Side-chain changes in a minibinder for a Spirosoma AraC-type protein

The AraC-type DNA-binding protein from Spirosoma presents a mixed surface, with nonpolar and charged side chains on its helices and a proline-rich stretch nearby. A binder has to cover the nonpolar groups without crowding them or burying unpaired polar atoms. All structures and binding effects here were model predictions, and experiments might show otherwise.

Target sequence: MAHSPKVVTPNRQPYALPPAPPIEDGLTPPVATEVVFLSRMYALLVQHQADPSLRVSRLAHQLGIDRKTLYRKVQRLTHLTPTELIRQYKLRRAADLLRLGYTIAQTAVLSGFKTPSHFTAVFKEYYRQTPTEFITSQGKRVGHE

Starting binder, 63 residues: DEALNIAIGYYEVIKFYQRRADRNPGDEEIRRALRAAINAFFDFLREAKDPELYERLIEAISQ

Co-folded model of the target and the binder:
């Protein structure tokens, strides 16, 4: 073994952080300011991820913009409505928690759903399987396809 | 901590665009957005004047 003493298993997250890029001289793309806006929005989603009362109006308020502006920016940048983006975030968070072994009831609370039954319904609609089926399929999807 | 929360926000944006880029490998607009997200993240890290911020971010997202 010629590796460093820190032997790292492959990261199970497909979107691990990339290495630092070289600095690009003289480039100021318009998308950079839009990335800052999205990063601030996601920071608020992370901060309030377990809060079942987080909705578009509160997100817009905390960003200091009106709802129309939030809808316009989010749709242009993501092709999602703000409601869809919040839901997608919560459900992706929920899937991560289930993969980590949290119970369905724990996952519902930690992902900001009011009840486990509502969580199950929304999760099934998005992933085309219940949380229980999702957990079972994770054991079967150890494959390398 | 506000700096960590902002860094986590950049990480989520990178994940969002990386997933779309993986599903749409020929889409130039998505690749540009992903590159912009990565550049903005590392610009923020350099400006944050917190040499351990990247390590703290990695620790936070590995939970």
């Amino acid at each position: 073994m010629a590796h460093s003493p820190k032997v790292v298993t492959p990261n199970r997250q497909p979107y691990a952080l990339p290495p630092a890029p070289p600095i690009e001289d003289g480039l100021t793309p318009p998308v950079a300011t839009e990335v800052v806006f999205l990063s601030r929005m996601y920071a608020l989603l992370v901060q309030h991820q377990a809060d079942p009362s987080l909705r578009v109006s509160r997100l817009a308020h905390q960003l200091g913009i009106d709802r129309k502006t939030l809808y316009r920016k989010v749709q242009r940048l993501t092709h999602l409505t703000p409601t869809e983006l919040i839901r997608q975030y919560k459900l992706r968070r929920a899937a991560d928690l289930l993969r980590l072994g949290y119970t369905i009831a724990q996952t519902a609370v930690l992902s900001g759903f009011k009840t486990p039954s509502h969580f199950t319904a929304v999760f099934k609609e998005y992933y085309r399987q219940t949380p229980t089926e999702f957990i079972t399929s994770q054991g079967k999807r150890v494959g390398h396809e | 901590d506000e700096a960590l929360n902002i860094a986590i926000g950049y990480y989520e944006v990178i994940k969002f665009y990386q997933r779309r880029a993986d599903r749409n490998p020929g889409d130039e607009e998505i690749r540009r957005a992903l590159r912009a997200a990565i550049n903005a993240f590392f610009d923020f890290l350099r400006e944050a004047k917190d040499p351990e911020l990247y390590e703290r971010l990695i620790e936070a997202i590995s939970q």

Initially, the binder's first helix lay across target Val35, Leu38, Ser39, Tyr42 and Val46 and reached Leu77, Thr78 and Arg92. Its other helices touched the target's N-terminal stretch. The starting design served as the current lead until a variant outranked it.

In trial 1, the Glu12→Arg variant showed greatly reduced predicted binding. Glu12 had rested against target Tyr42, whereas the variant could not be placed reliably. A longer, positive side chain may have been unwelcome near target Arg92.

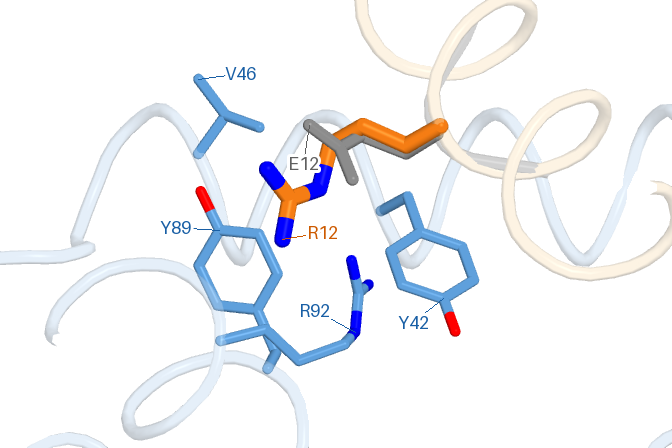
Glu12→Arg laid onto the earlier pose, with the old side chain gray, the new one orange, and target Tyr42, Val46, Tyr89 and Arg92 blue. Dashes in these pictures mark polar contacts in a single prediction; the discussion ignores those that don't recur across predictions.

In trial 2, the verdict on Tyr54→Lys with Ser62→Asn was improved predicted binding. Lys54 kept the tyrosine's contact with target Leu17. Ser62 had lacked a consistent partner, but Asn62 lay against target Tyr15 and hydrogen-bonded to its backbone, while binder Ile61 also reached Tyr15. The amide's longer reach may have helped, although neither mutation was tested alone. This variant became the current lead.

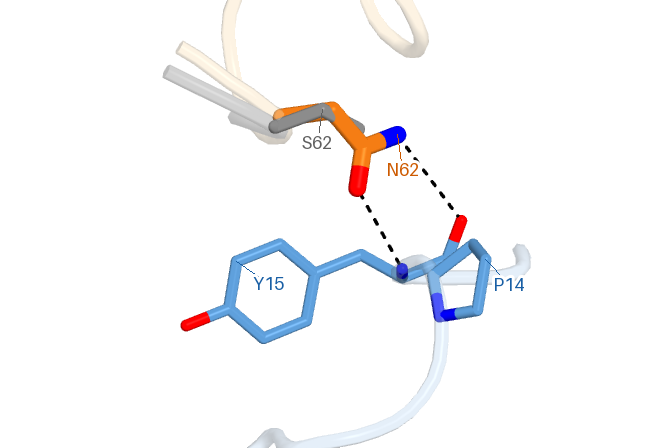
Ser62→Asn beside target Pro14 and Tyr15.

Trial 3 put Gly9→Asn and Arg20→Ala in the binder: likely a far poorer binder than the current lead. No dependable complex emerged. Gly9 had sat close over target Ser39, Tyr42 and Ala43, where a side chain might not fit, and alanine could not reproduce Arg20's hydrogen bond to the target Thr78 backbone. Either change could have been responsible.

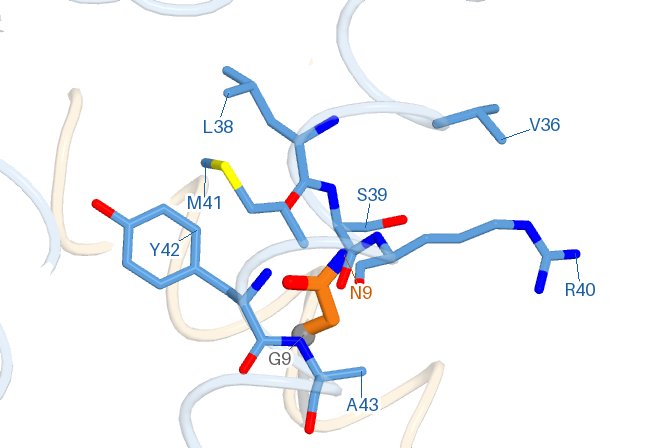
Gly9→Asn laid onto the earlier pose, near target Ser39, Tyr42 and Ala43.

In trial 4, the Ala36→Ser, Ala40→Leu variant showed essentially unchanged predicted binding. Ser36 only grazed target Val31, which the alanine had contacted, while Leu40 extended beyond target Val35 to Leu27 and Ala32. Binder Tyr17 lost its hydrogen bond to the target Leu77 backbone, so gains and losses may have cancelled. The pair was not kept.

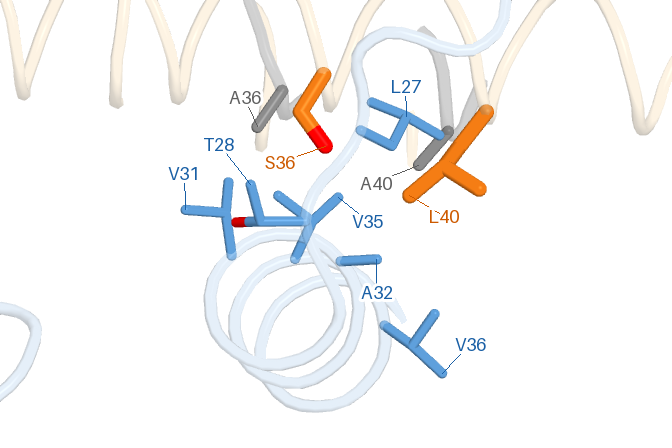
Ala40→Leu and Ala36→Ser with target Leu27, Val31, Ala32 and Val35.

In trial 5, the verdict on Ile6→Lys with Val13→Ala was sharply reduced predicted binding, with no reliable placement. Val13 had nestled among target Leu38, Ser39 and Tyr42, and alanine probably left that space underfilled. However, Ile6 had skimmed target Arg40, where a lysine could be repelled, so the cause remained open.

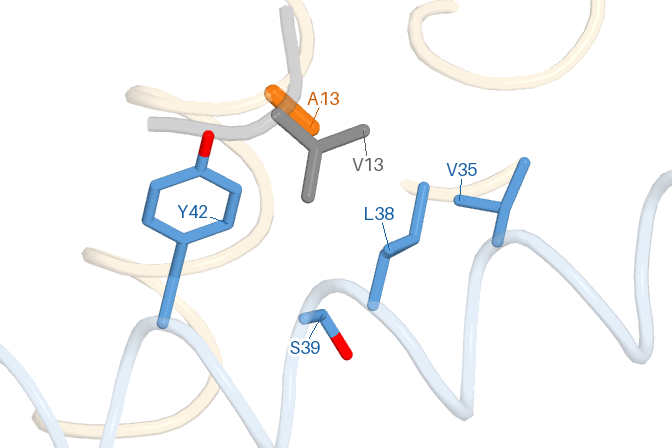
Val13→Ala laid onto the earlier pose, among target Val35, Leu38, Ser39 and Tyr42.

Trial 6 put Arg23→His in the binder: likely on par with the current lead in binding. Arg23 had been near the like-charged target Arg92, and histidine found no lasting partner. Removing that apparent repulsion brought no clear benefit, and the arginine stayed.

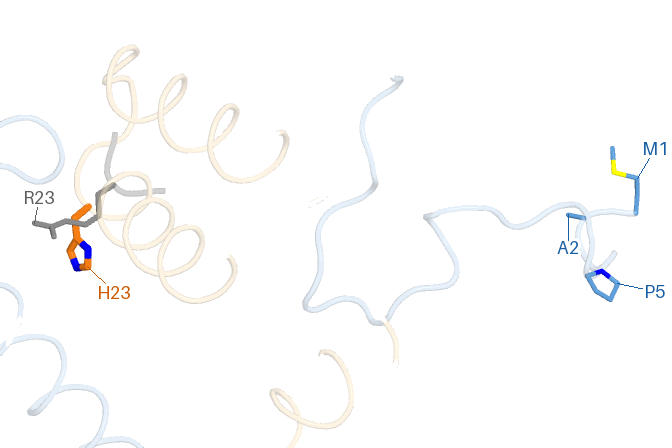
Arg23→His with target Met1, Ala2 and Pro5.

In trial 7, the Glu12→Gln variant showed reduced predicted binding. Glutamine, similar in shape but uncharged, retained the contact with target Tyr42 and added Val46. These contacts did not explain the decline.

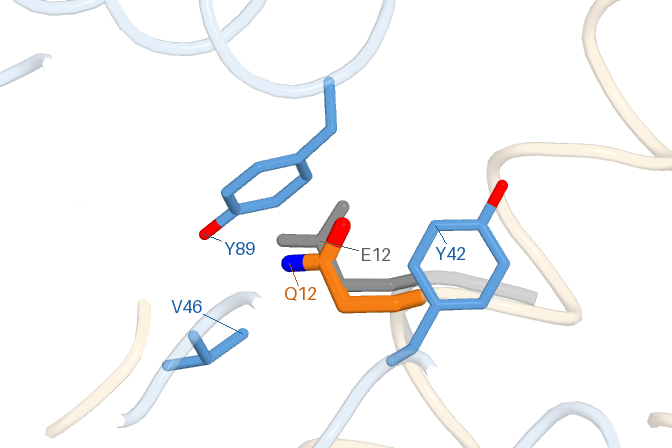
Glu12→Gln beside target Tyr42, Val46 and Tyr89.

In trial 8, the verdict on Glu12→Ala with Asn62→Phe was reduced predicted binding. The binder adopted a different pose, in which Ala12 still touched target Tyr42 but Phe62 lost the asparagine's hold on target Tyr15. Phenylalanine has no side-chain hydrogen-bonding group, which may have mattered, as may the shortening at position 12.

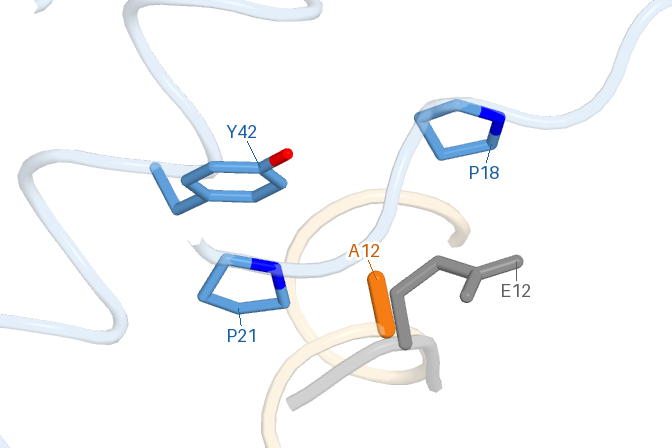
Glu12→Ala with the old binder laid onto the new pose, near target Pro18, Pro21 and Tyr42.

Trial 9 put Glu12→Leu and Asn62→Val in the binder: likely a poorer binder than the current lead. The pose moved, and Leu12 met target Tyr89 as well as Tyr42, but Val62 disengaged from target Tyr15. The extra nonpolar contact apparently did not compensate, though the separate effects were unknown.

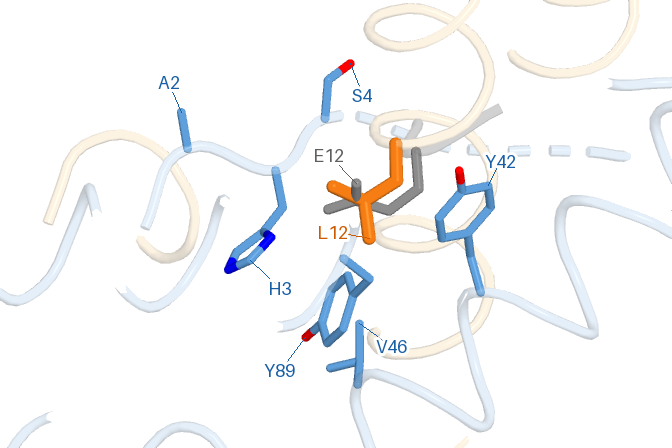
Glu12→Leu with target Tyr42, Val46 and Tyr89.

In trial 10, the Tyr10→Phe variant showed improved predicted binding. The ring kept target Val35 and Ser39 and additionally contacted Val36. Only a hydroxyl had been removed, suggesting that this valine-rich patch preferred a wholly nonpolar ring, which costs less to take out of water. Phe10 joined the current lead.

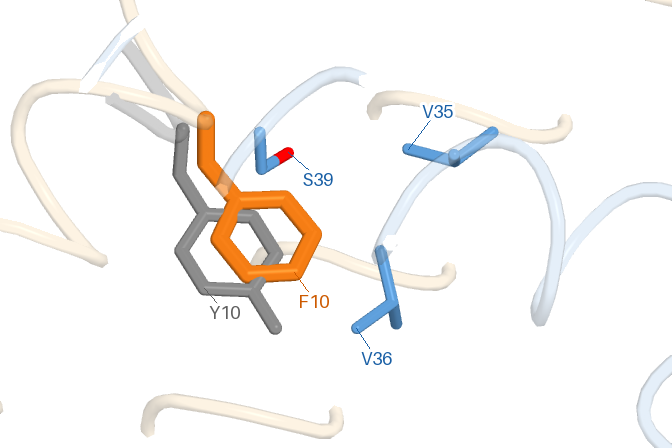
Tyr10→Phe against target Val35, Val36 and Ser39.

In trial 11, the verdict on Glu12→His was little change in predicted binding. The imidazole lay against target Tyr42, as glutamate had, and also Tyr89. A negative charge therefore seemed dispensable here, perhaps because a polar ring suited the tyrosines. Glu12 was retained.

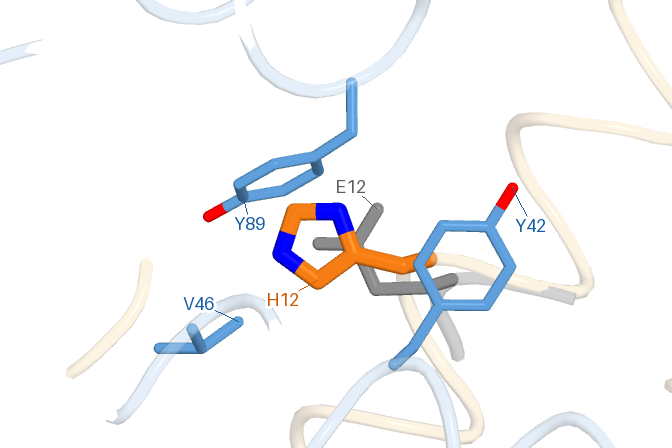
Glu12→His beside target Tyr42, Val46 and Tyr89.

Trial 12 put Leu57→Val in the binder: likely a poorer binder than the current lead. Leu57 had made no persistent target contact, and valine merely brushed target Leu17, yet binder Phe16 lost target Leu80. The effect may have been indirect, since valine is smaller and less favorable in a helix.

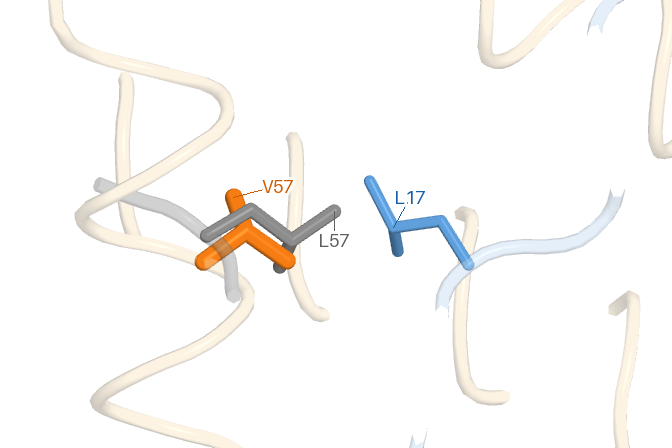
Leu57→Val near target Leu17.

In trial 13, the Val13→Ile, Phe42→Tyr variant showed greatly reduced predicted binding. Ile13 kept the valine's neighbors, target Leu38, Ser39 and Tyr42. The binder's new tyrosine still covered target Pro18 through Pro21 and added a hydrogen bond to the Pro18 backbone. The contacts left the loss unexplained; crowding by isoleucine's extra carbon was one untested possibility.

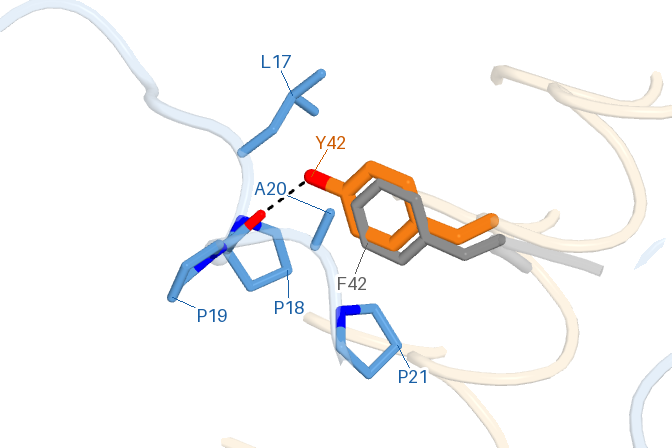
Phe42→Tyr along target Leu17 through Pro21.

In trial 14, the verdict on Arg19→Ala with Gln63→Arg was reduced predicted binding. Arg19 had lain against target Arg92 despite their like charges, and alanine gave up that contact. Position 63, previously unengaged, now only grazed target Lys6 and Leu100. The arginine contact may have been worth more than its repulsion cost, but the new charge at 63 could also have hurt.

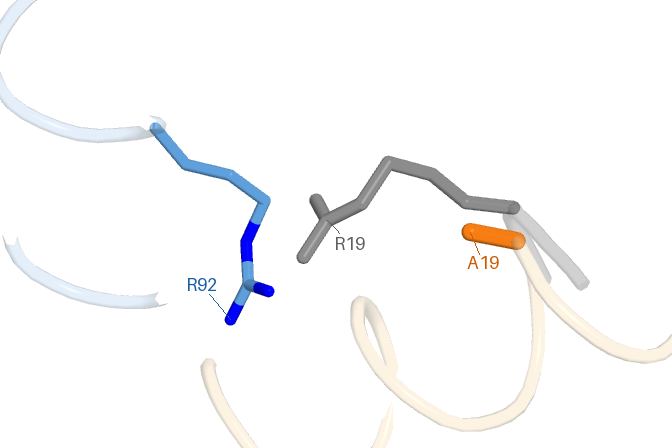
Arg19→Ala opposite target Arg92.

Trial 15 put Ile6→Gln in the binder: likely on par with the current lead in binding. Both residues made only glancing contact with target Ser39, Arg40 and Ala43, consistent with an edge position that tolerated a neutral polar group. A salt bridge appeared between binder Arg35 and target Glu24 without evident benefit. Ile6 stayed.

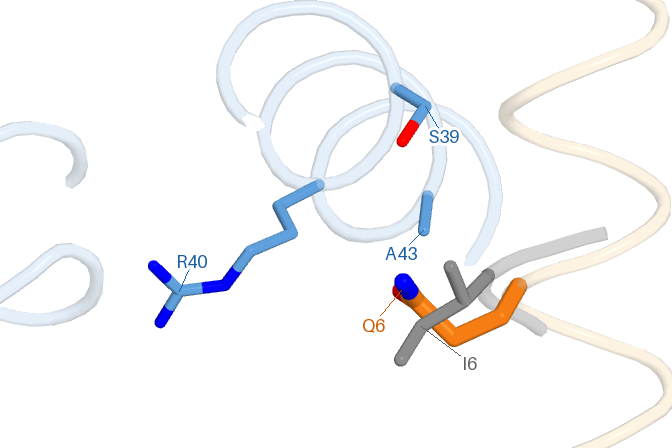
Ile6→Gln near target Ser39, Arg40 and Ala43.

In trial 16, the Phe10→Trp, Asn39→Lys variant showed much weaker predicted binding. Trp10 kept target Val35, Val36 and Ser39, while position 39 moved from the fringe of target Pro21 onto Thr28. The binder shifted, losing the hydrogen bonds from its Tyr17 and Arg20 to the target backbone and the contact of its Phe16 with target Leu80. The bulkier indole may have displaced the helix, although the lysine could have contributed.

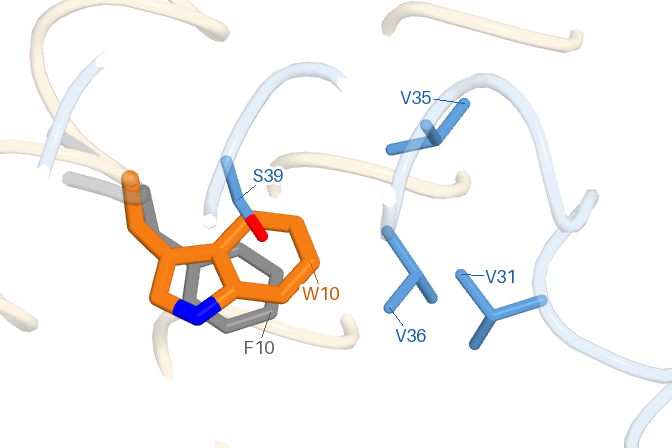
Phe10→Trp against target Val31, Val35, Val36 and Ser39.

In trial 17, the verdict on Arg32→Lys with Phe42→Gln was improved predicted binding. Lys32 settled against target Pro29, whereas the arginine had had no regular partner, and Gln42 gave up the phenylalanine's contacts with target Pro18 through Pro21. The pose shifted, possibly because releasing that stretch let the target loop meet the binder elsewhere. Neither mutation could be credited alone, and both were carried forward.

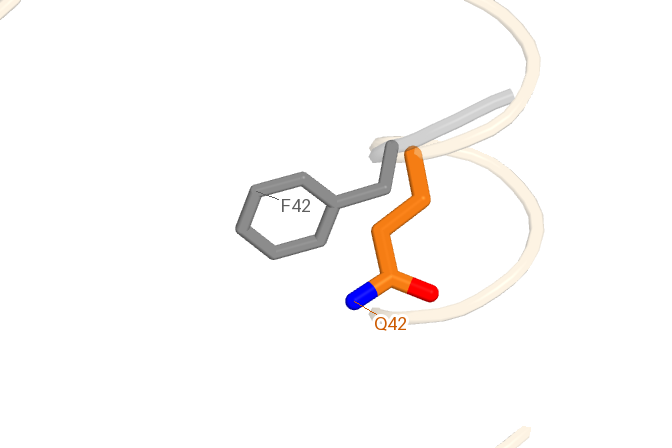
Phe42→Gln with the old binder laid onto the new pose and no target residue close enough to draw.

This variant was the best overall, carrying Tyr10→Phe, Arg32→Lys, Phe42→Gln, Tyr54→Lys and Ser62→Asn. Its predicted binding was far better than that of the starting design, and its interface was modelled with confidence.

Final binder sequence: DEALNIAIGFYEVIKFYQRRADRNPGDEEIRKALRAAINAFQDFLREAKDPELKERLIEAINQ

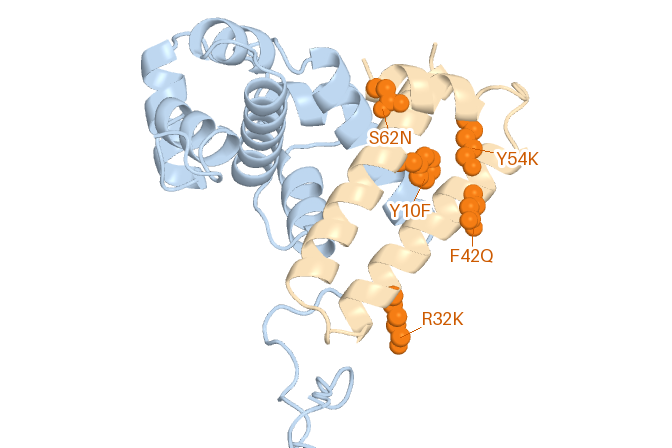
The final complex, with the target pale blue, the binder pale orange and the side chains that differ from the start as orange spheres.

The predictions favored an interface carried by the binder's first helix. Its nonpolar contacts came from Ile8 at target Val46, Phe10 at target Val35 and Ser39, compact Val13 among target Leu38, Ser39 and Tyr42, and Phe16 at target Thr78 and Leu80. Position 12, over target Tyr42, did best with glutamate or histidine. Binder Tyr17 and Arg20 supplied hydrogen bonds to the backbone of target Leu77 and Thr78, and binder Arg19 lay against target Arg92. Binder Ile30, Lys32, Ala33 and Ala36 offered aliphatic surface to target Leu27, Pro29 and Pro30, while the earlier contacts with target Tyr15 through Pro21 did not persist.

The models disfavored arginine or glutamine at binder position 12 and valine at 57, and preferred phenylalanine to tyrosine at 10. Enlarging Gly9 or Phe10, resizing Val13, and trimming Arg19 or Arg20 also accompanied weaker predicted binding, though only in paired mutations, so those cautions were less certain.